Problem set: a nanobody against the pilus assembly protein PilZ from Myxococcia

Target, a sequence that may be one domain of the protein: MGDRRDSPRIPLALLVRYPEVGGSFEERGGDVGLGGVYFEERFEPQGAGVELRFKLPTLQEEVRCLGEILRVSDEGEGVFGVHARFEELPSETERALARFIDDNELSRS
Starting nanobody, numbered sequentially along the chain like the target: QVQLVESGGGPVEAGGSLRLSCAASGRTFRTAVMAWFRQAPGKEREFLSVLLKSGKILSIADSVKGRFTMSRDPAKITVYLQMNGLKPEDTAVYYCAASPEYYVAGVPNPSSYDDWGQGTQVTVSS

Co-folded model of the target and the binder:
């Protein structure tokens, strides 16, 4: 269950907001990989989009992007797992993300 | 596995109404979505509606929008399909389905659902 990932994922605090709800960005625990993020929620997202903000040590500017919610799972005890892929990232951001993941190679061992 | 039992089908005259029920048992505590499908003779299963655990309808098929409404009883692990303005072309076996997870793009696809009931027949006469 926890290790069915096909690519490395690094724990990272994420700020999330939903276009259909608006309001403030809220912090969620999760992880980031080359193609997207996973995070835990207290509710099932109502739409297919999520706005994401996070900091990488390999990039000066905060990453701000849109994600497409691909999968939602009931993890029990009121927790829902949300998987989203990045819709579009600038090339410099993609490279910084790849470096971040490489720097944290321990997640691949 | 979740076990699902549909009920409430039967004969009804065109223009009439029926309310179908789907009672769930087993491991229902991990059920992210529940859905209704139907299958007319010789046709593929047709998606009708899907409901989140919160009670919100995530999606409903255009063919039944405005006539069919999905809901749930928060005190029970039971979902309903209220069918109004029934037409002869609504004649089909109606199925309840459930899954502990869902792929957003895959919601209308029957293969996205782990558990199915045996169905209840609805027959709409002219």
């Amino acid at each position: 269950m926890g290790d069915r990932r096909d690519s490395p994922r690094i724990p990272l605090a994420l700020l999330v907001r939903y276009p259909e709800v608006g309001g403030s960005f809220e912090e969620r625990g999760g992880d980031v990989g080359l193609g997207g993020v996973y995070f835990e929620e207290r509710f099932e997202p109502q739409g297919a989009g999520v706005e994401l903000r996070f900091k990488l040590p390999t990039l000066q500017e905060e990453v701000r992007c849109l994600g497409e919610i691909l999968r939602v799972s009931d993890e029990g005890e009121g927790v829902f797992g949300v998987h989203a892929r990045f819709e579009e990232l600038p090339s410099e951001t993609e490279r910084a993300l790849a470096r971040f993941i490489d720097d944290n190679e321990l997640s691949r061992s | 596995q979740v076990q699902l039992v549909e009920s409430g089908g039967g004969p009804v005259e065109a223009g009439g109404s029926l309310r179908l029920s789907c009672a769930a048992s087993g491991r229902t505590f991990r059920t992210a979505v529940m859905a209704w499908f139907r299958q007319a003779p010789g046709k593929e299963r047709e998606f009708l509606s899907v409901l989140l655990k919160s009670g919100k309808i995530l999606s409903i098929a255009d063919s039944v929008k405005g006539r069919f409404t999905m809901s749930r009883d928060p005190a029970k692990i039971t979902v309903y399909l209220q069918m109004n303005g029934l037409k002869p072309e609504d004649t089909a076996v109606y199925y309840c389905a459930a899954s502990p997870e869902y792929y957003v793009a895959g919601v209308p696809n029957p293969s996205s659902y782990d558990d199915w009931g045996q169905g209840t027949q609805v027959t709409v006469s002219s």

Structures and outcomes here are all computed: changes in binding were judged by how well a structure prediction model rated each interface, and nothing was tested in the lab.

1. Round 1 applies F29S + L58Y + V104T to the template, which is the starting design. In the binder's CDR1, F29 only grazes the target's D74. In CDR2, L58 makes slight contact with the target's Q46. In CDR3, V104 lies against the target's I69 and shares a backbone-to-backbone hydrogen bond with L70. What happens when all three become polar or partly polar? Prediction: the set is strongly favored by the calculation and becomes the new template. S29 still only grazes D74, and Y58 now lightly touches P45 and Q46. T104 keeps the backbone pairing, leans on both I69 and L70, and adds a side-chain hydrogen bond to the backbone of I69. That extra bond, which valine's nonpolar side chain cannot make, probably helps, though the three replacements were not separated.

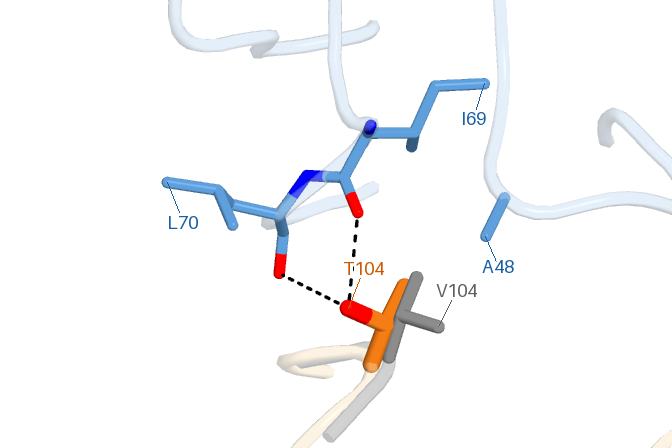
Close-up of V104T, with the old V104 side chain in gray, the new T104 in orange, and the target's A48, I69 and L70 in blue. These views use one predicted model apiece and draw its polar contacts as dashes; a bond that most other predictions lack is treated as absent in the text.

2. Round 2 tries R30K + L52H + P100S + Y102V. The template's R30, in CDR1, rests on the target's E75 and G76, and L52, in CDR2, on E44. In CDR3, P100 pairs backbone to backbone with D74, while Y102 does the same with V72 and also covers it with its side chain. Can these four positions take other side chains? Prediction: the calculation strongly disfavors the group, and the template stands. The model no longer places the binder with confidence, so there are no new contacts to compare. Valine is much smaller than tyrosine, so lost cover over V72 may contribute, but four changes came at once.

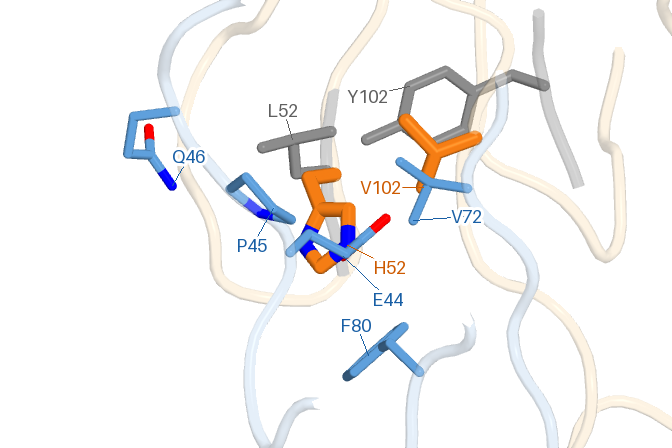
Close-up of Y102V and L52H, the variant laid onto the earlier design's pose, with the target's E44, P45, Q46, V72 and F80.

3. Round 3 combines M34T + A105R + G106T + S112N. M34 belongs to CDR1 and the other three to CDR3, and none has a steady contact with the target in the template. Does changing such quiet positions matter? Prediction: yes, the calculation favors this version, by a plain rather than a large margin, and it becomes the template. R105 now forms a salt bridge with the target's E68 and lies along L70, although it also sits near R85, which carries the same charge. The other three still make no steady contact. The attraction between R105 and E68 is the likeliest source of the gain, but the contacts cannot rule out help from the others.

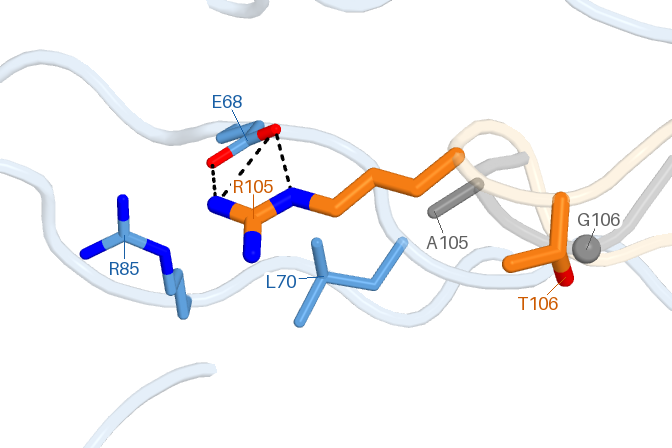
Close-up of A105R and G106T, with the target's E68, L70 and R85.

4. Round 4 proposes L52F + S54W + Y102T + T104R. In CDR2, L52 sits against the target's E44 and S54 scarcely meets it. In CDR3, Y102 covers E44 and V72 and pairs with the V72 backbone, while T104 holds I69 and L70 as described in round 1. Would bulk in CDR2 and a charge at 104 suit this surface? Prediction: the combination is disfavored, and by a wide margin, so the template is unchanged. No reliable placement comes out of the model. Threonine at 102 is far smaller than tyrosine and has no ring to spread over E44 and V72, which may be part of the trouble; the four effects cannot be told apart.

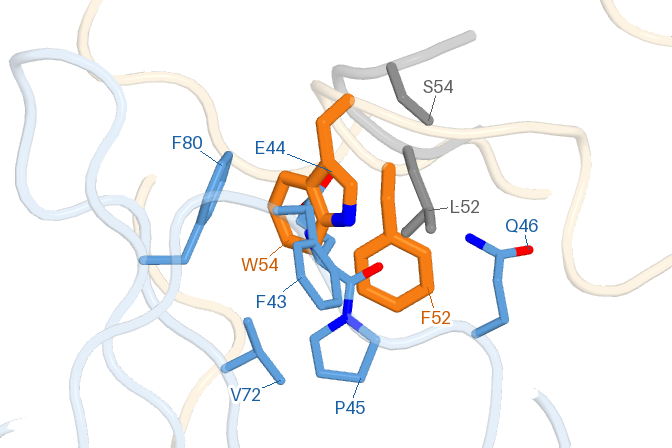
Close-up of S54W and L52F, the variant laid onto the earlier design's pose, with the target's F43, E44, P45, Q46, V72 and F80.

5. Round 5 makes milder swaps: L52I + P100G + Y102F + T104S. The template's L52 touches the target's E44, P100 pairs with the backbone of D74, Y102 covers E44 and V72, and T104 bonds to I69 and L70. Each newcomer resembles the old residue in size or character, except glycine, which has no side chain. Is resemblance enough? Prediction: it is not; the calculation disfavors the set heavily, and the template remains. The binder's position becomes uncertain in the model. Phenylalanine keeps the ring at 102 and serine keeps a hydroxyl at 104, so neither loss is obvious, and the contacts do not show which change did the harm.

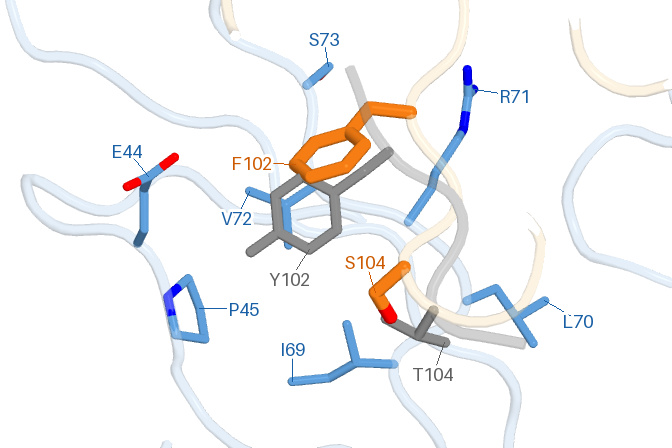
Close-up of Y102F and T104S, with the target's E44, P45, I69, L70, R71, V72 and S73.

6. Round 6 tests K53R + Y58A + P100R + R105N. K53, in CDR2, has a backbone hydrogen bond to the target's E44, a salt bridge with D74 and contact with F80. Y58 rests on Q46, P100 pairs with the backbone of D74, and R105 forms its salt bridge with E68. One positive charge is kept, one is added and one is removed. How does the balance fall? Prediction: strongly disfavored by the calculation, leaving the template in place. The model gives no trustworthy pose. Asparagine is uncharged, so R105N would give up the attraction to E68; that is a plausible cost, not an isolated one.

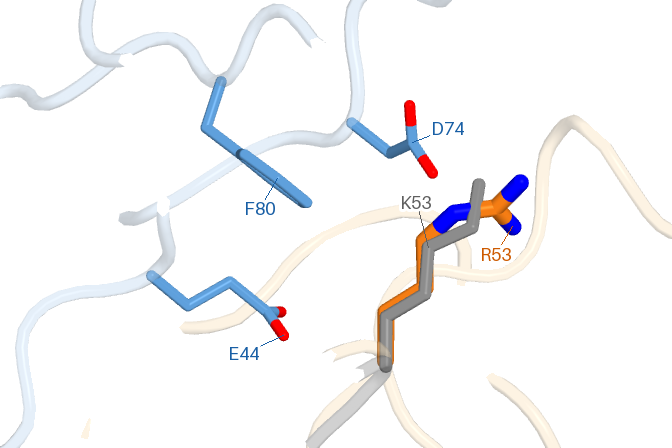
Close-up of K53R, the variant laid onto the earlier design's pose, with the target's E44, D74 and F80.

7. Round 7 takes K53Y + Y102K + Y103F. K53 bridges to the target's D74 while also meeting E44 and F80. Y102 lies over E44 and V72, and its CDR3 neighbor Y103 lies on R71. Here a lysine is lost at one position and gained at another. Can the charge simply move? Prediction: the calculation comes down hard against it, and the template carries on. The modelled binder has no settled position. Replacing K53 with an uncharged residue removes the partner for D74, a likely loss, yet the ring removed at 102 could matter just as much.

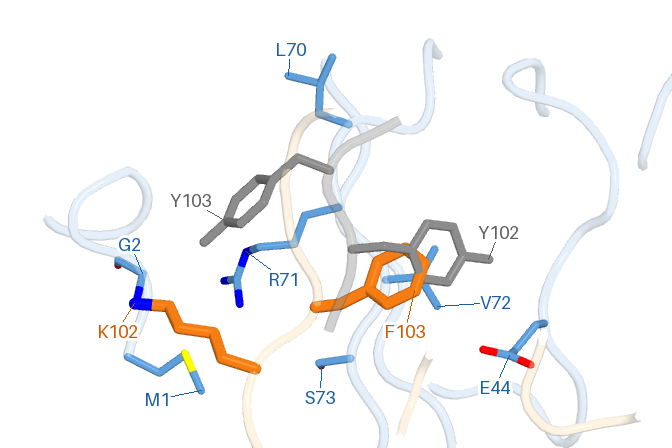
Close-up of Y103F and Y102K, the variant laid onto the earlier design's pose, with the target's M1, G2, E44, L70, R71, V72 and S73.

8. Round 8 pairs S29R + P108G. S29, in CDR1, merely brushes the target's D74, and P108, in CDR3, has no steady contact. Does it pay to work at the margins? Prediction: this version is favored by the calculation, again plainly rather than hugely, and its two replacements join the template. R29 still only brushes D74, G108 touches nothing steadily, and nearby R30 gives up its contact with G76. A positive side chain near the negative D74 is reasonable chemistry, but the listed contacts do not really explain the improvement.

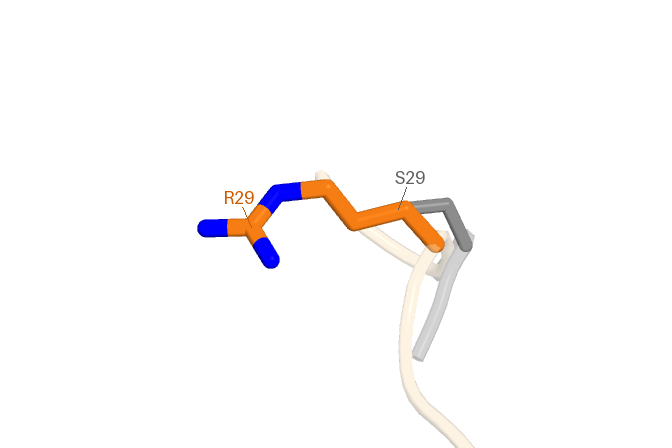
Close-up of S29R, where no target residue is close enough to be drawn.

9. Round 9 trims two side chains with V33A + Y103T. V33, in CDR1, makes faint contact with the target's E44, and Y103, in CDR3, rests on R71. What do smaller residues do here? Prediction: the pair is disfavored by a large margin, and the template is kept. The model cannot settle the binder on the target. Threonine offers much less surface than tyrosine to lay against R71, so that contact may be the main loss, though V33A came with it.

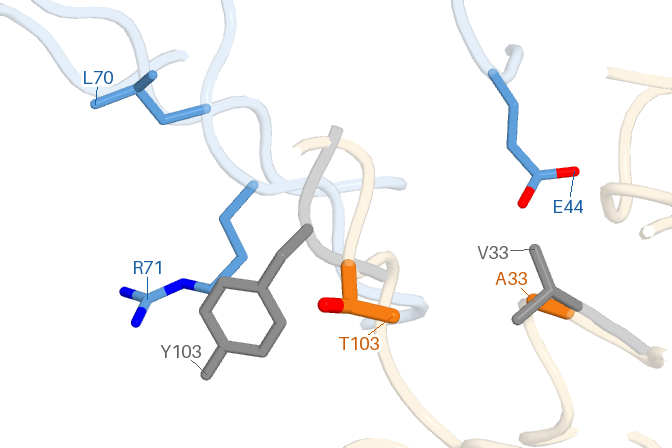
Close-up of Y103T and V33A, the variant laid onto the earlier design's pose, with the target's E44, L70 and R71.

10. Round 10 tries L52I + R105Y. L52 sits against the target's E44. R105 bridges to E68 and lies along L70, with the like-charged R85 close by. Could a tyrosine hold E68 without crowding R85? Prediction: strongly disfavored by the calculation, so neither replacement is carried forward. This time the pose is readable. I52 still meets E44, and Y105 has a hydrogen bond to E68 and contact with E68 and L70. Elsewhere, Y58 loses Q46 and Y102 loses E44. An uncharged tyrosine cannot form the salt bridge, which probably weakens the hold on E68.

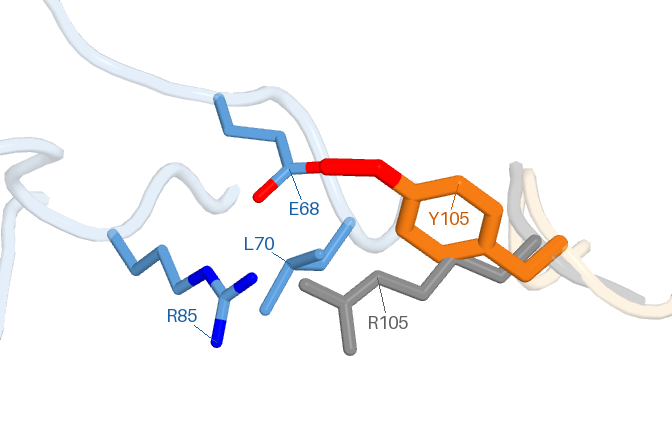
Close-up of R105Y, with the target's E68, L70 and R85.

11. Round 11 brings T31I + K53Y + T104V + R105Q. T31, in CDR1, bonds through its backbone to the target's D74. K53 bridges to D74, T104 bonds to the backbone of I69, and R105 bridges to E68. How much survives if the backbone contacts can stay? Prediction: the calculation disfavors this version by far, and the template holds. I31 and Y53 do keep their backbone hydrogen bonds, Y53 still meets F80, and V104 still pairs with L70. Lost are both salt bridges, the side-chain bond to I69 and R30's contact with E75; Q105 manages only a hydrogen bond to E68. Removing two positive charges that face acidic residues is the likely reason.

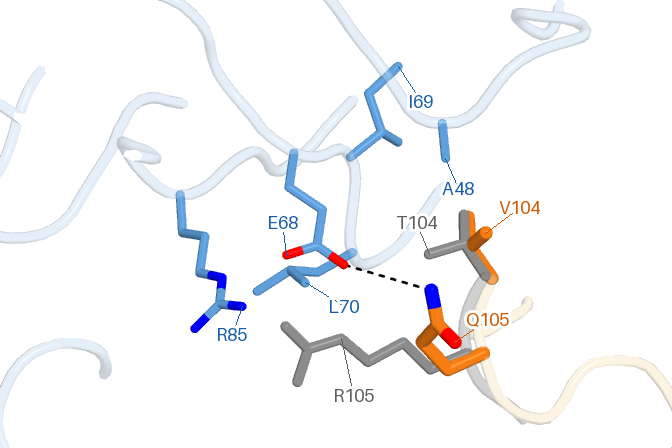
Close-up of T104V and R105Q, with the target's A48, E68, I69, L70 and R85.

12. Round 12 sets R29W + E101Q. R29 only grazes the target's D74. E101, in CDR3, forms a salt bridge with R71 and rests on S73. Glutamine is close to glutamate in size but carries no charge. Does the charge count? Prediction: the outcome is strongly disfavored, and the template is retained. Q101 still has a hydrogen bond to R71 and contact with S73, W29 only grazes D74, and Y58 drops its contact with Q46. Losing the charge opposite R71 probably hurts, though R29W shares the blame.

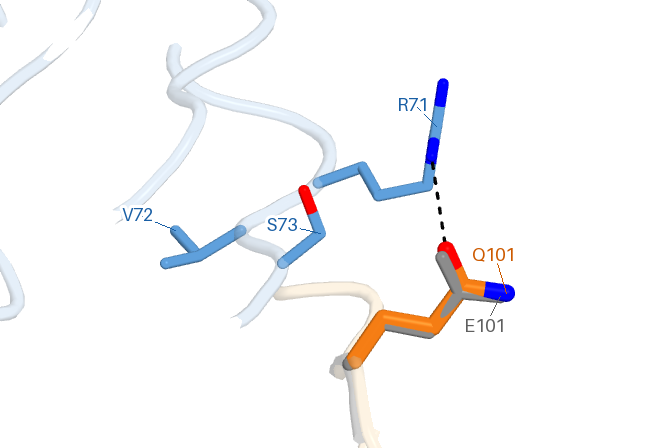
Close-up of E101Q, with the target's R71, V72 and S73.

13. Round 13 gathers R29N + K53T + S54Q + I57F, the last three in CDR2. K53 again holds the target's D74, E44 and F80. R29 hardly reaches D74, S54 hardly reaches E44, and I57 hardly reaches Q46. Can the loop be rebuilt with uncharged residues? Prediction: the calculation strongly disfavors it, and the template does not change. No dependable pose emerges. Threonine is short and neutral, so the lost salt bridge to D74 is a fair suspect among four changes.

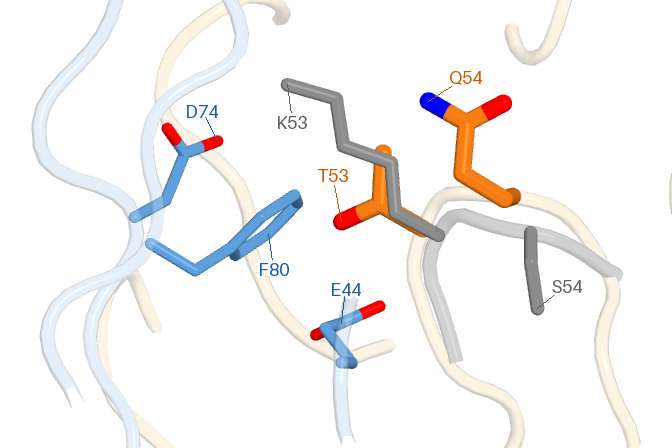
Close-up of K53T and S54Q, the variant laid onto the earlier design's pose, with the target's E44, D74 and F80.

14. Round 14 keeps rings at both positions with Y102F + Y103H. Y102 covers the target's E44 and V72 and pairs with the V72 backbone; Y103 rests on R71. Is any ring good enough? Prediction: far from favored, this pair is heavily disfavored by the calculation, and the template stays. The model is unsure where the binder sits. Both changes remove tyrosine's hydroxyl, which may matter, but no contact in the template shows that group at work.

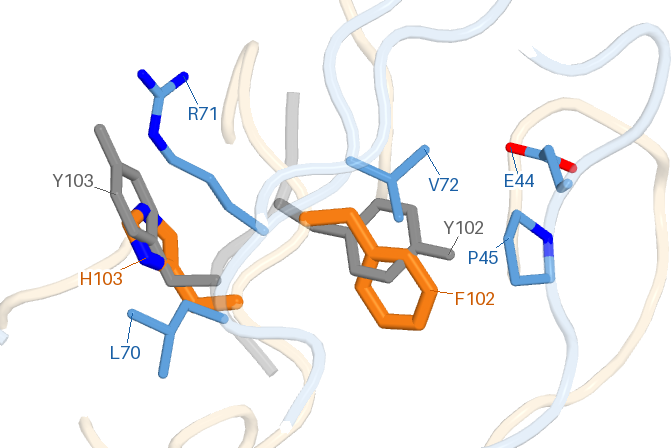
Close-up of Y102F and Y103H, with the target's E44, P45, L70, R71 and V72.

15. Round 15 offers T31I + Y58S + Y102A. T31 bonds through its backbone to the target's D74, Y58 rests on Q46, and Y102 covers E44 and V72. Two tyrosines shrink to small residues. Can the interface spare them? Prediction: strongly disfavored by the calculation, with the template left as it is. The predicted placement is not reliable. Serine and alanine have little surface to replace two rings, which is the likeliest weakness.

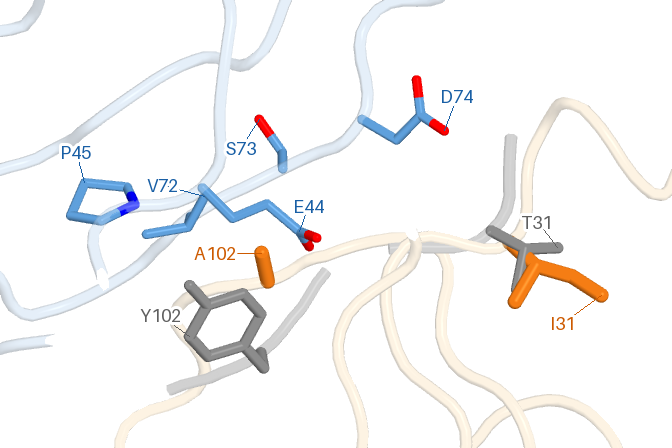
Close-up of Y102A and T31I, the variant laid onto the earlier design's pose, with the target's E44, P45, V72, S73 and D74.

16. Round 16 swaps R29Y + Y58L + Y102H. R29 brushes the target's D74, Y58 rests on Q46, and Y102 covers E44 and V72. Y58L restores the starting residue at that position. Does going back there, with new rings at 29 and 102, do any good? Prediction: the calculation disfavors the trio by a wide margin, and the template persists. Its contacts cannot be read with confidence. Leucine is nonpolar and suits the polar Q46 less well than tyrosine, a possible factor among three.

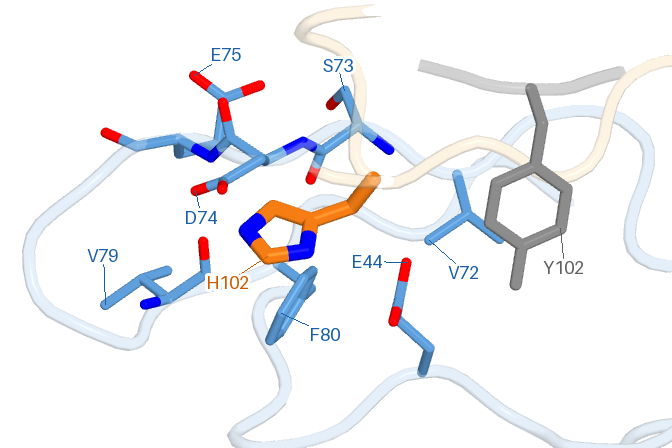
Close-up of Y102H, the variant laid onto the earlier design's pose, with the target's E44, V72, S73, D74, E75, V79 and F80.

17. Round 17 introduces I57L + Y102K + Y103E + R105W. I57 barely meets the target's Q46, Y102 covers E44 and V72, Y103 rests on R71, and R105 bridges to E68. On paper, E103 could attract the positive R71. Does that carry the set? Prediction: no, it is strongly disfavored by the calculation, and the template is untouched. The model finds no firm pose. Tryptophan has no charge to offer E68, so a lost salt bridge may outweigh any gain at R71.

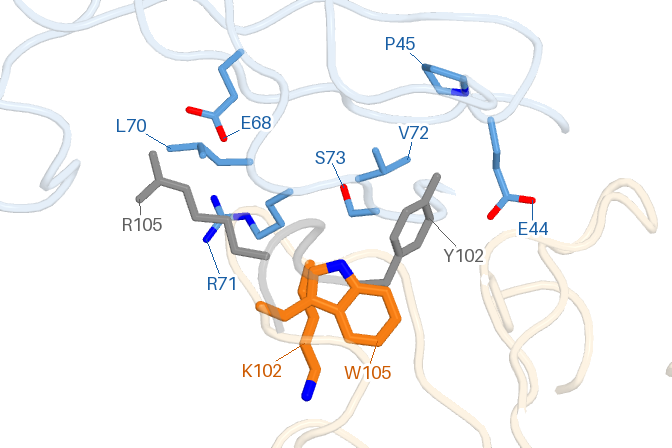
Close-up of R105W and Y102K, the variant laid onto the earlier design's pose, with the target's E44, P45, E68, L70, R71, V72 and S73.

18. Round 18 applies R30D + A32R + Y103W. R30, in CDR1, lies on the target's D74 and E75 and bonds through its side chain to the backbone of E75. A32 just reaches E44 and D74, and Y103 rests on R71. What follows when a positive charge turns negative at 30 and a new one appears at 32? Prediction: the calculation strongly disfavors the change, and the template survives. The binder again lacks a confident position. An aspartate facing D74 and E75 should be repelled, which is the likeliest fault.

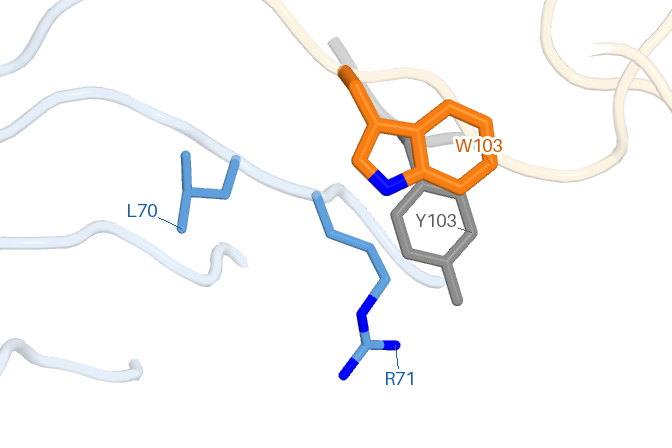
Close-up of Y103W, with the target's L70 and R71.

The overall best is therefore the template from round 8, which the calculation favors strongly over the starting design. It differs from the start by F29R + M34T + L58Y + V104T + A105R + G106T + P108G + S112N.

Final design: QVQLVESGGGPVEAGGSLRLSCAASGRTRRTAVTAWFRQAPGKEREFLSVLLKSGKIYSIADSVKGRFTMSRDPAKITVYLQMNGLKPEDTAVYYCAASPEYYTRTVGNPSNYDDWGQGTQVTVSS

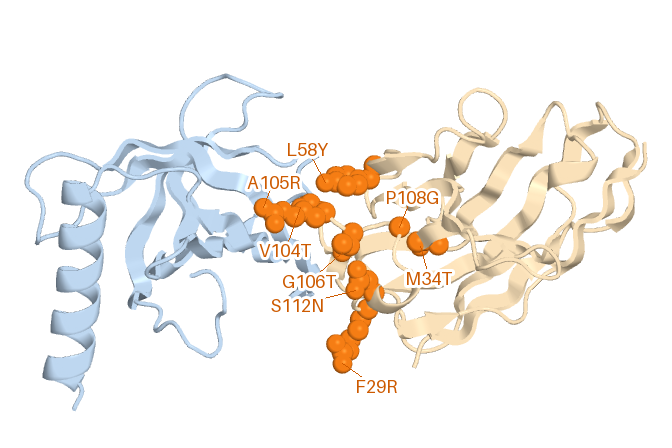
The whole final complex, target in pale blue and binder in pale orange, with the side chains that differ from the start as orange spheres.

What does this target want from a binder? The predictions favor a CDR3 that runs along the target's strand from E68 to D74, with matched charges at its edges. R105 answers E68, and all four uncharged substitutes fared far worse, always in company. E101 answers R71, and its one neutral substitute also failed, beside another change. At 104, a small residue that can both touch I69 and bond to its backbone looks best; arginine, serine and valine all fell short within larger sets. Tyrosine at 102 and 103 is the safest choice, since every substitute tried, even other aromatics, came out far worse, though never alone.

CDR1 and CDR2 face acidic residues, so positive side chains suit them: R30 near D74 and E75, and K53 against D74. Charge alone may not suffice, because K53R and R30K also sat in failed sets. L52 against E44 and Y58 against Q46 are best left alone on this evidence. The backbone contacts of T31 and P100 with D74 also belong to the interface, and no replacement at either position was favored.

What the predictions advise against is neutralizing the charged pairs, putting a negative charge near D74 and E75, shrinking the tyrosines, or changing several contact residues at once. The favored rounds mostly altered residues with little or no contact, and gained where a new side chain found a partner, as T104 and R105 appear to do. Whether any of these designs truly binds remains unknown.